# Reshaping an antibody interface with a DUF3244 protein

The target is a DUF3244 domain-containing protein from Bacteroidales: MKKNKGERPRMPAMITVDCWYGNGELSIEFRDPEGECDITVTDTATGFTVTDTFDSTLPYTIYIGTPQSATITLSTEEGNTYYGEIH

The starting binder is an antibody Fv: VH: EVQLVESGGDLVKPGGSLKLSCAASGFTFSKHVMSWVRQTPDKRLEWVATILPGGDPTYYPDTVKGRFTISRDNAKNTLYLQMSSLKSEDTAMYYCTRTRQVGENFIQAIDYWGQGTSVTVSS VL: NIMMTQSPSSLAVSAGEKVTMNCKSSQSLYFRLFKRNYLAWYQQKPGQSPKLLIYWGSTRYSGVPDRFTGSGSGTDFTLTISSVQTEDLAVYYCHQNKKSPGYTFGGGTKLEIK

Backbone model:
């Protein structure tokens, strides 16, 4: 199985949000916190979506297993939306 | 017609093990997220385990993590819950459930519940 | 972990009366991306499994009579039965699914018909 480890798919148009995927875990850190953040991770083959909300002042980690591909969407209390992909 | 039929509930002693089954019909089982939810004697509802269509990932609350294992056999349209190191607080009616979480307009609610199977953990 | 609190724990009314029951969450259930509250209501009649009644806070599931209305937003939600029928005798549960998996239920409200 081949997924990025410690090196990420880049979040589009983002320099303030770092994202890493490895060993079934997705990690997210905001360089400049934006309050409460809603996250979705969608397996693009099945459409299954995991949802959560976290405090953007803290590092965040969520187990997503090993999808062939997935999309990541973040939506913050400040009103920003961020997108990423895992291949 | 969607049907979820649980079986395997029994009376067991603390520390014992039990495997529950859920036979599914009336929908494409292999495309759905499945979960176990239990109802304790005081009538509270508690999420127990979730499994994705492909069998991975699986998710558990801390109360059962390491003791319970959810699994599925998509060829047999069957969901399982392997329970071990059972405690008196695991006494409950165990429901097989289907969650609608697929697509842009996913509901993320339990749209079908089985009839339940009763597990009693008592010395 | 999102805590769900329901009130009252039980109530009794005569058939035809209006009933209101409440559900409060420890965190907002509004999901910004989809602009919806991820709160559901379930009805469990005596001796039966729960059945889905309301999802997205206020949307009736297929086949649910118009007398059942879900309302509220964020952390405070209400289920209203505008004219209670005898078959509405049940325990009603609210359920958050904003954190999913990891969803939680309220303790239930038992509705009795005098």
């Amino acid at each position: 199985m081949k997924k990025n480890k410690g090196e990420r798919p880049r979040m589009p148009a983002m320099i303030t949000v770092d994202c890493w995927y490895g060993n079934g875990e997705l990690s997210i850190e905001f360089r400049d916190p934006e309050g409460e953040c809603d996250i979705t991770v969608t397996d693009t083959a099945t459409g299954f979506t995991v949802t959560d909300t976290f405090d953007s002042t803290l590092p965040y980690t969520i187990y997503i297993g090993t999808p062939q591909s997935a999309t990541i969407t973040l939506s913050t209390e400040e009103g920003n939306t961020y997108y990423g992909e895992i291949h | 017609e969607v049907q979820l039929v649980e079986s395997g509930g029994d009376l067991v002693k603390p520390g014992g093990s039990l495997k529950l089954s859920c036979a599914a019909s009336g929908f494409t089982f292999s495309k759905h997220v499945m979960s176990w939810v239990r109802q304790t004697p005081d009538k509270r509802l508690e999420w127990v385990a979730t499994i994705l269509p492909g069998g991975d990932p699986t998710y558990y609350p801390d109360t059962v993590k390491g003791r319970f294992t959810i699994s599925r056999d998509n060829a047999k349209n069957t969901l399982y819950l392997q329970m071990s190191s059972l405690k008196s607080e695991d006494t409950a009616m165990y429901y097989c459930t289907r969650t609608r979480q697929v697509g842009e307009n996913f509901i993320q609610a339990i749209d079908y519940w089985g009839q339940g199977t009763s597990v009693t953990v008592s010395s | 972990n999102i805590m769900m609190t329901q009130s009252p724990s039980s109530l009794a009314v005569s058939a035809g009366e209006k009933v209101t029951m409440n559900c409060k969450s420890s965190q907002s259930l509004y999901f910004r991306l989809f602009k919806r509250n991820y709160l559901a209501w379930y009805q469990q009649k005596p001796g039966q499994s729960p059945k889905l009644l309301i999802y997205w806070g206020s949307t009736r599931y297929s086949g649910v009579p118009d007398r059942f209305t879900g309302s509220g937003s964020g952390t405070d939600f209400t289920l209203t039965i505008s004219s209670v029928q005898t078959e509405d005798l049940a325990v009603y549960y609210c359920h958050q699914n904003k954190k999913s998996p990891g969803y939680t239920f309220g303790g239930g409200t038992k509705l009795e018909i005098k």

The site lies mostly on the target's strands. The heavy chain covers F48, T49 and Y63, while the light chain meets V50, T51 and the acidic E36, D38 and D52. Binder residues carry H: for heavy or L: for light, target residues have no prefix, and numbering is sequential along each chain.

All structures and binding effects described here are computed, not measured. Each candidate makes one or two swaps in the working design, the best one so far, and is compared with it.

## L:K98I

L:K98 in CDR-L3 forms a salt bridge with D38 and hydrogen bonds with T51 and T53. What happens with isoleucine here?

Prediction: The swap is predicted to impair binding and is dropped. No reliable pose emerges, but losing a positive charge beside D38 is a plausible cost.

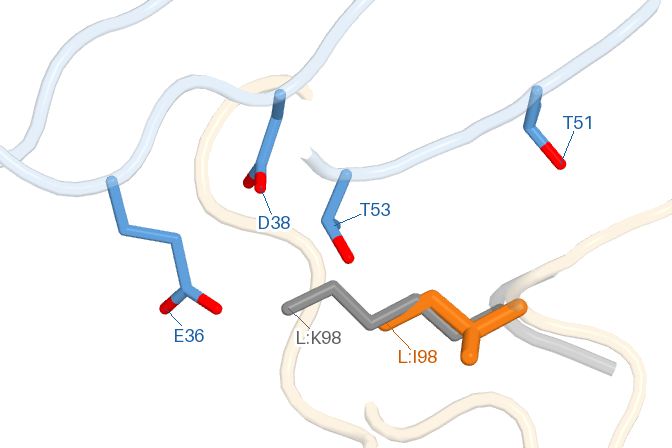
L:K98I near E36, D38, T51 and T53, with the old side chain gray, the new one orange and target residues blue. These views use one predicted model apiece and draw its polar contacts as dashes; only those that persist from model to model count as bonds in the text.

## L:R32N and L:P101S

L:R32 in CDR-L1 forms salt bridges with E36 and D38, while L:P101 in CDR-L3 rests against V50. How do small polar replacements fare?

Prediction: Predicted affinity decreases, so neither is kept. The new contacts are uncertain. Asparagine cannot supply arginine's charge, although either swap could be responsible.

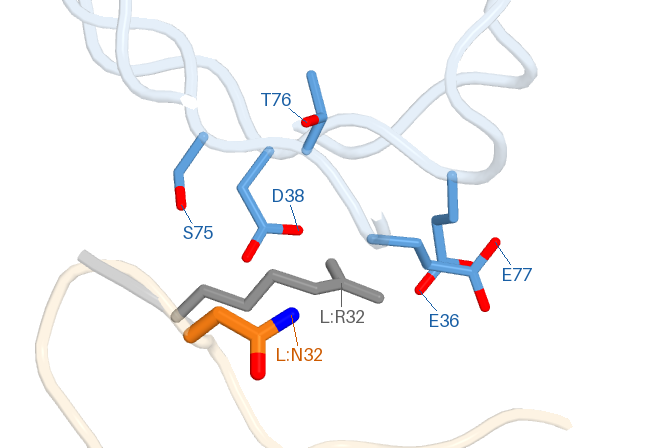
L:R32N with E36, D38, S75, T76 and E77.

## H:P57W

H:P57 in CDR-H2 lies against Y63, I64 and G65. What does tryptophan do in its place?

Prediction: Predicted binding is much weaker, and proline stays. The large indole may not fit against this stretch, but there is no dependable pose to confirm that.

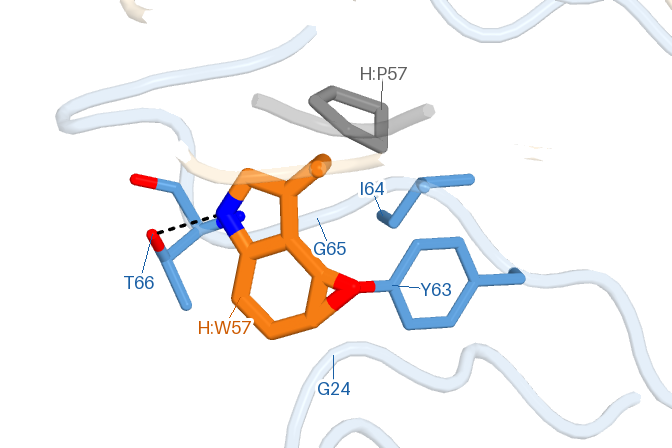
H:P57W beside Y63, I64, G65 and T66.

## H:D56L and L:S100G

H:D56 in CDR-H2 grazes Y63, G65 and T66. L:S100 in CDR-L3 hydrogen-bonds to T51 through its backbone. What follows from leucine and glycine?

Prediction: Predicted affinity decreases sharply, and the pair is discarded. The pose is unresolved. Glycine might loosen the backbone that pairs with T51, though leucine could also contribute.

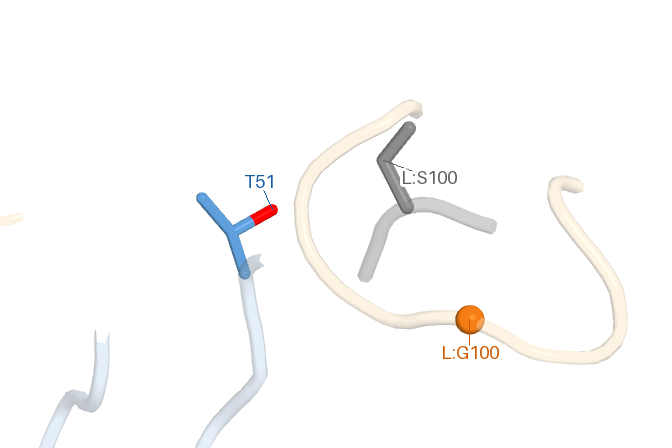
L:S100G near T51, overlaid on the working design's pose.

## H:K31D

H:K31 in CDR-H1 has no lasting contact with the target. Does reversing its charge matter?

Prediction: Predicted binding is stronger, and H:K31D enters the working design. The aspartate only brushes F48. Elsewhere, H:P53 replaces H:L52 against F48, H:Q101 bonds to the T49 backbone, and L:K98 gains a salt bridge with E36, while some CDR-L3 hydrogen bonds disappear. The benefit seems indirect, perhaps reflecting loop adjustment or overall charge.

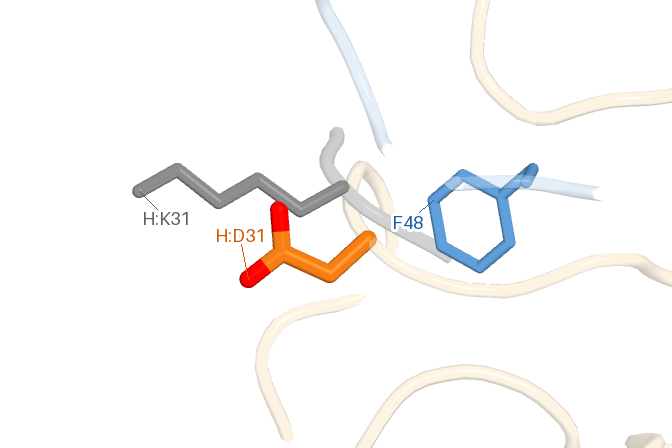
H:K31D with F48.

## L:P101R

L:P101 makes a nonpolar contact with V50. What changes with a long, positively charged arginine?

Prediction: Predicted affinity increases greatly, and the swap is carried forward. L:R101 forms a salt bridge with D52, hydrogen-bonds to the T61 backbone and lies against I62. Its reach and charge probably explain the gain, since proline can provide neither polar interaction.

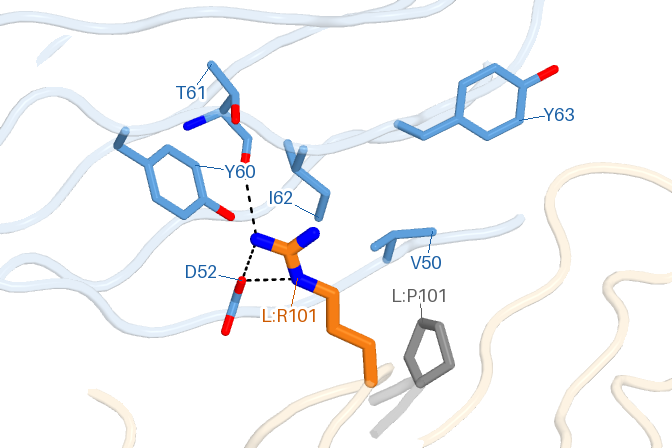
L:P101R among V50, D52, T61 and I62.

## H:L52Y and L:L33I

H:L52 in CDR-H2 now touches V50, and L:L33 in CDR-L1 covers D38, I39, T40, T73 and S75. How do tyrosine and isoleucine compare?

Prediction: Together they are predicted to improve binding, and both join the working design. H:Y52 spans F48, T49 and V50 and hydrogen-bonds to the T49 backbone, while L:I33 keeps leucine's partners. A ring bearing a hydroxyl plausibly suits this strand, but the candidate does not separate the two effects.

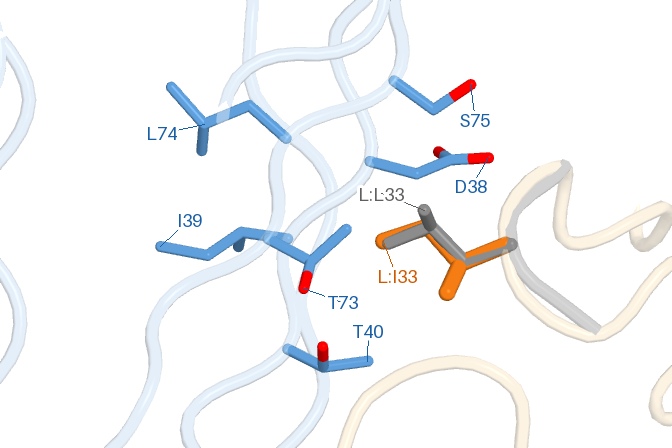
L:L33I against D38, I39, T40, T73 and S75.

## H:F106I

H:F106 in CDR-H3 sits on T49 and T51. What if the ring gives way to isoleucine?

Prediction: Predicted binding is about the same, so phenylalanine remains. H:I106 scarcely reaches T49, and L:K99 picks up contact with T53. Either the ring contributes little or the new contact offsets its loss.

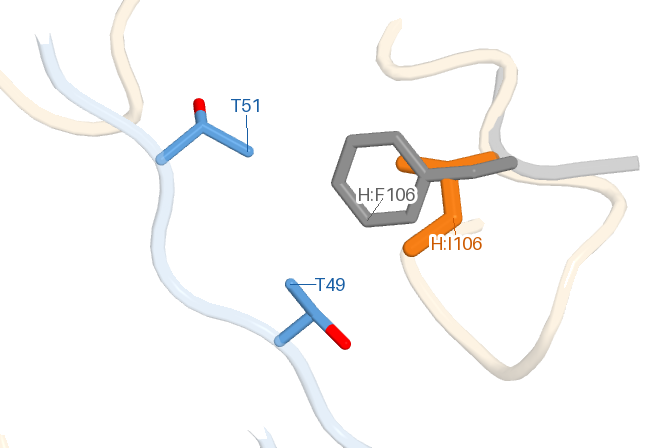
H:F106I beside T49 and T51.

## H:P53V and L:S100Q

H:P53 in CDR-H2 touches F48. L:S100 now meets V50 and bonds to T51 through both backbone and side chain. What do valine and glutamine bring?

Prediction: Predicted affinity decreases, and the working design stands. H:V53 still touches F48. L:Q100 keeps the backbone pairing with T51 but loses serine's other hydrogen bonds. Glutamine may be too long for that network, though replacing proline could also matter.

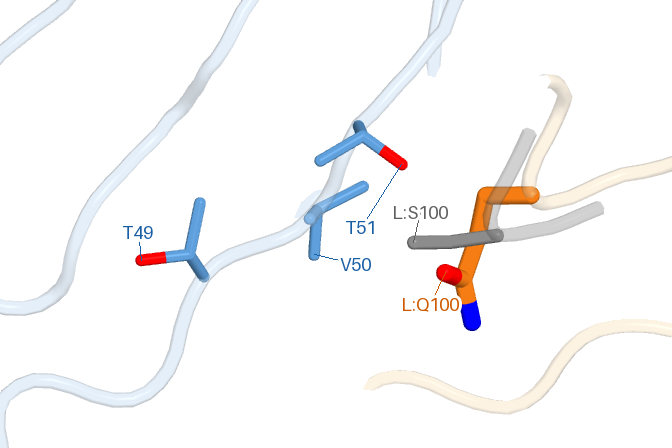
L:S100Q with T49, V50 and T51.

## H:Y52W and L:S100W

H:Y52 covers F48 through V50 and bonds to the T49 backbone, while L:S100 bonds to T51. How does tryptophan fare at both positions?

Prediction: This candidate is predicted to impair binding and is set aside. H:W52 preserves the packing but loses the T49 hydrogen bond. L:W100 still bonds to T51, though the backbones no longer pair. Extra bulk seems a poor trade for these interactions, with each swap's share unknown.

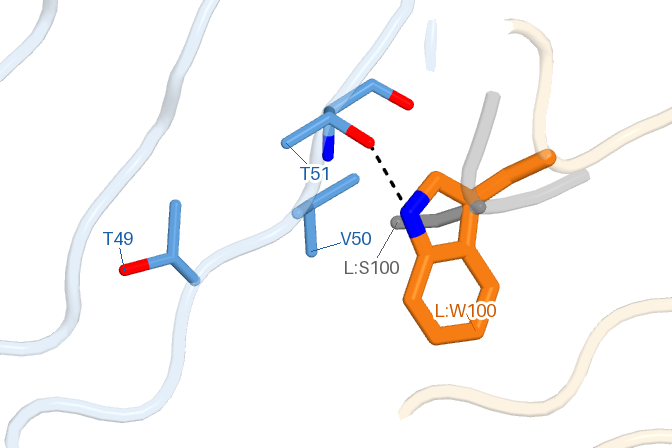
L:S100W next to T49, V50 and T51.

## H:P57V

H:P57 currently rests on Y63 and I64. What is the effect of a similarly sized valine?

Prediction: Predicted affinity is essentially unchanged, and proline is retained. H:V57 only skims Y63, I64 and G65, and H:D56 loses its hold on Y63. Set beside the tryptophan result, this suggests that compactness matters more than proline's particular contacts.

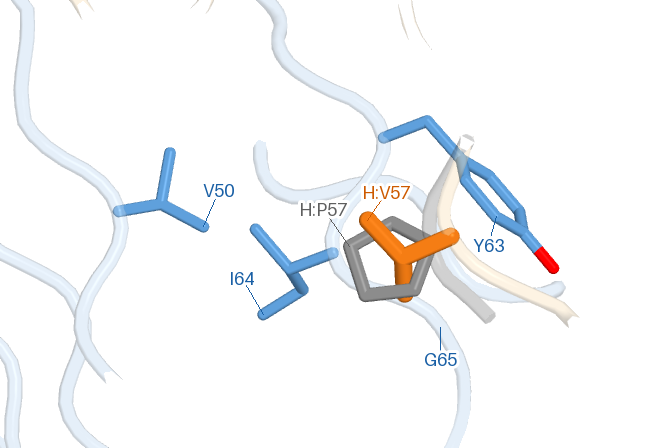
H:P57V near V50, Y63, I64 and G65.

## H:D31K and L:I33L

H:D31 brushes F48, and L:I33 covers the patch around T40 and T73. What happens when both return to their starting residues?

Prediction: Predicted binding is weaker, so aspartate and isoleucine stay. Both positions keep the same contacts, which leaves the result unexplained. It agrees with the earlier benefit of H:K31D alone, without establishing a preference at L:33.

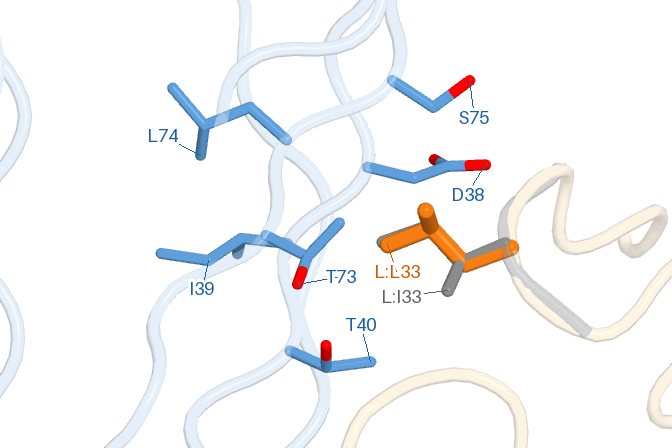
L:I33L with D38, I39, T40, T73 and S75.

## H:Q108A

H:Q108 in CDR-H3 hydrogen-bonds to T51. What does trimming it to alanine do?

Prediction: Little changes in predicted binding, and the working design keeps glutamine. H:A108 makes no persistent target contact. The lost bond appears dispensable, perhaps because CDR-L3 also holds T51.

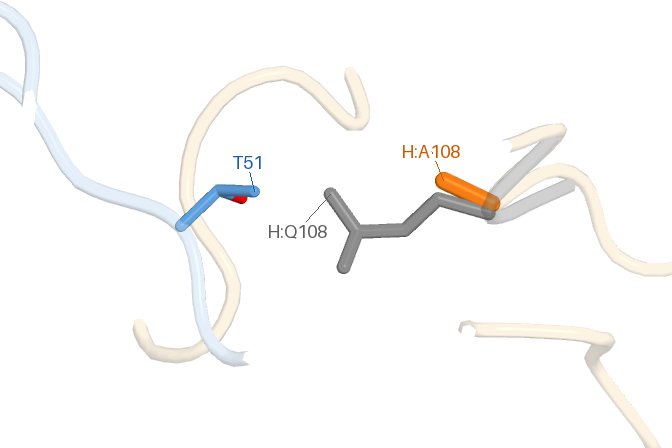
H:Q108A beside T51.

## H:D31H and H:Y59E

H:D31 sits at the fringe of F48. H:Y59 in CDR-H2 touches V50 and bonds to the Y63 backbone. How do histidine and glutamate perform?

Prediction: The pair is predicted to impair binding severely and is not adopted. Neither new residue holds a target contact, and H:Y52 loses its grip on T49. Glutamate probably suits the nonpolar V50 poorly, but removing the favorable H:D31 may add to the cost.

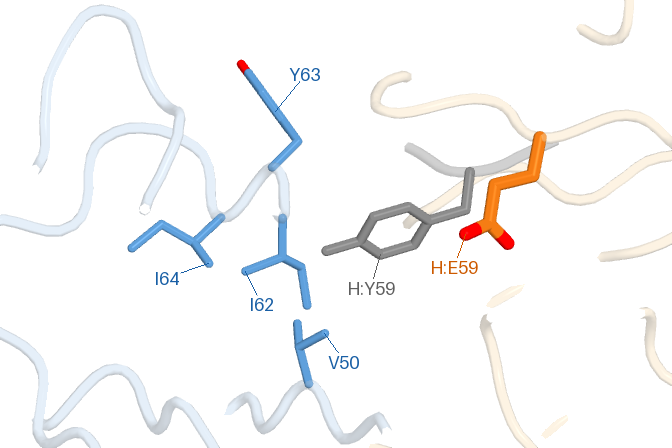
H:Y59E among V50, I62, Y63 and I64.

## H:Y52N and L:S100A

H:Y52 lies along F48, T49 and V50, and L:S100 bonds to T51. What results from asparagine and alanine?

Prediction: Predicted binding is far weaker, and neither swap is kept. No trustworthy pose is available. Losing the aromatic surface, the serine hydroxyl or both could account for the drop.

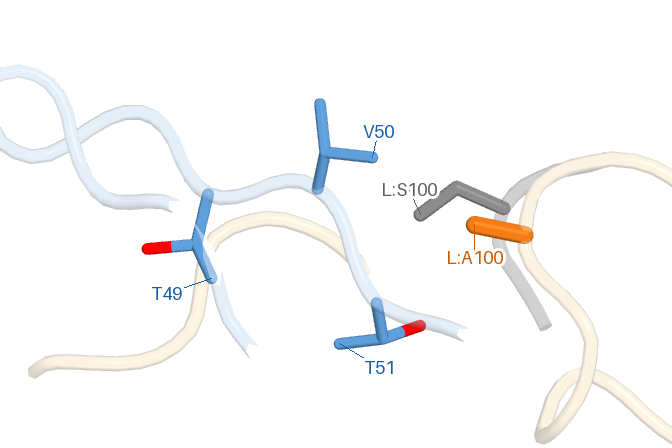
L:S100A near T49, V50 and T51, overlaid on the working design's pose.

## The resulting design

The best design overall carries H:K31D, H:L52Y, L:L33I and L:P101R: VH: EVQLVESGGDLVKPGGSLKLSCAASGFTFSDHVMSWVRQTPDKRLEWVATIYPGGDPTYYPDTVKGRFTISRDNAKNTLYLQMSSLKSEDTAMYYCTRTRQVGENFIQAIDYWGQGTSVTVSS VL: NIMMTQSPSSLAVSAGEKVTMNCKSSQSLYFRIFKRNYLAWYQQKPGQSPKLLIYWGSTRYSGVPDRFTGSGSGTDFTLTISSVQTEDLAVYYCHQNKKSRGYTFGGGTKLEIK

Its predicted binding is much stronger than the starting design's, and its interface is modelled with confidence.

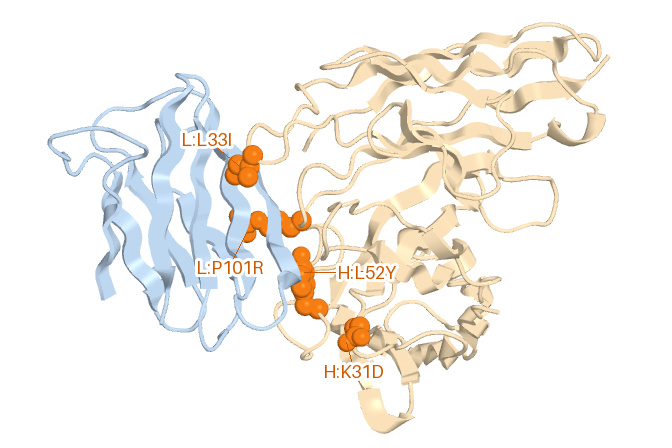
The whole complex, with the target pale blue, the binder pale orange and side chains that differ from the start as orange spheres.

## What this target wants

The predictions favor positive side chains facing the target's acids: L:R32 and L:K98 at E36 and D38, and L:K99 and L:R101 at D52. The clearest gain comes from arginine at L:101, which also reaches T61 and I62.

Along F48 to T51 and at Y63, they favor packing combined with hydrogen bonds to the target's backbone. Tyrosines at H:52 and H:59 and a small serine at L:100 supply both, although these positions are tested only in paired swaps. Nonpolar L:F31, L:I33 and L:F34 cover the area around T40. H:57 does best with a compact residue, and aspartate is preferred to lysine at the peripheral H:31. H:F106 and H:Q108 each tolerate the smaller replacement tried.

The predictions argue against removing positive charge near D38, placing tryptophan at H:57, and combining swaps that disturb the two tyrosines or the bonds between L:S100 and T51.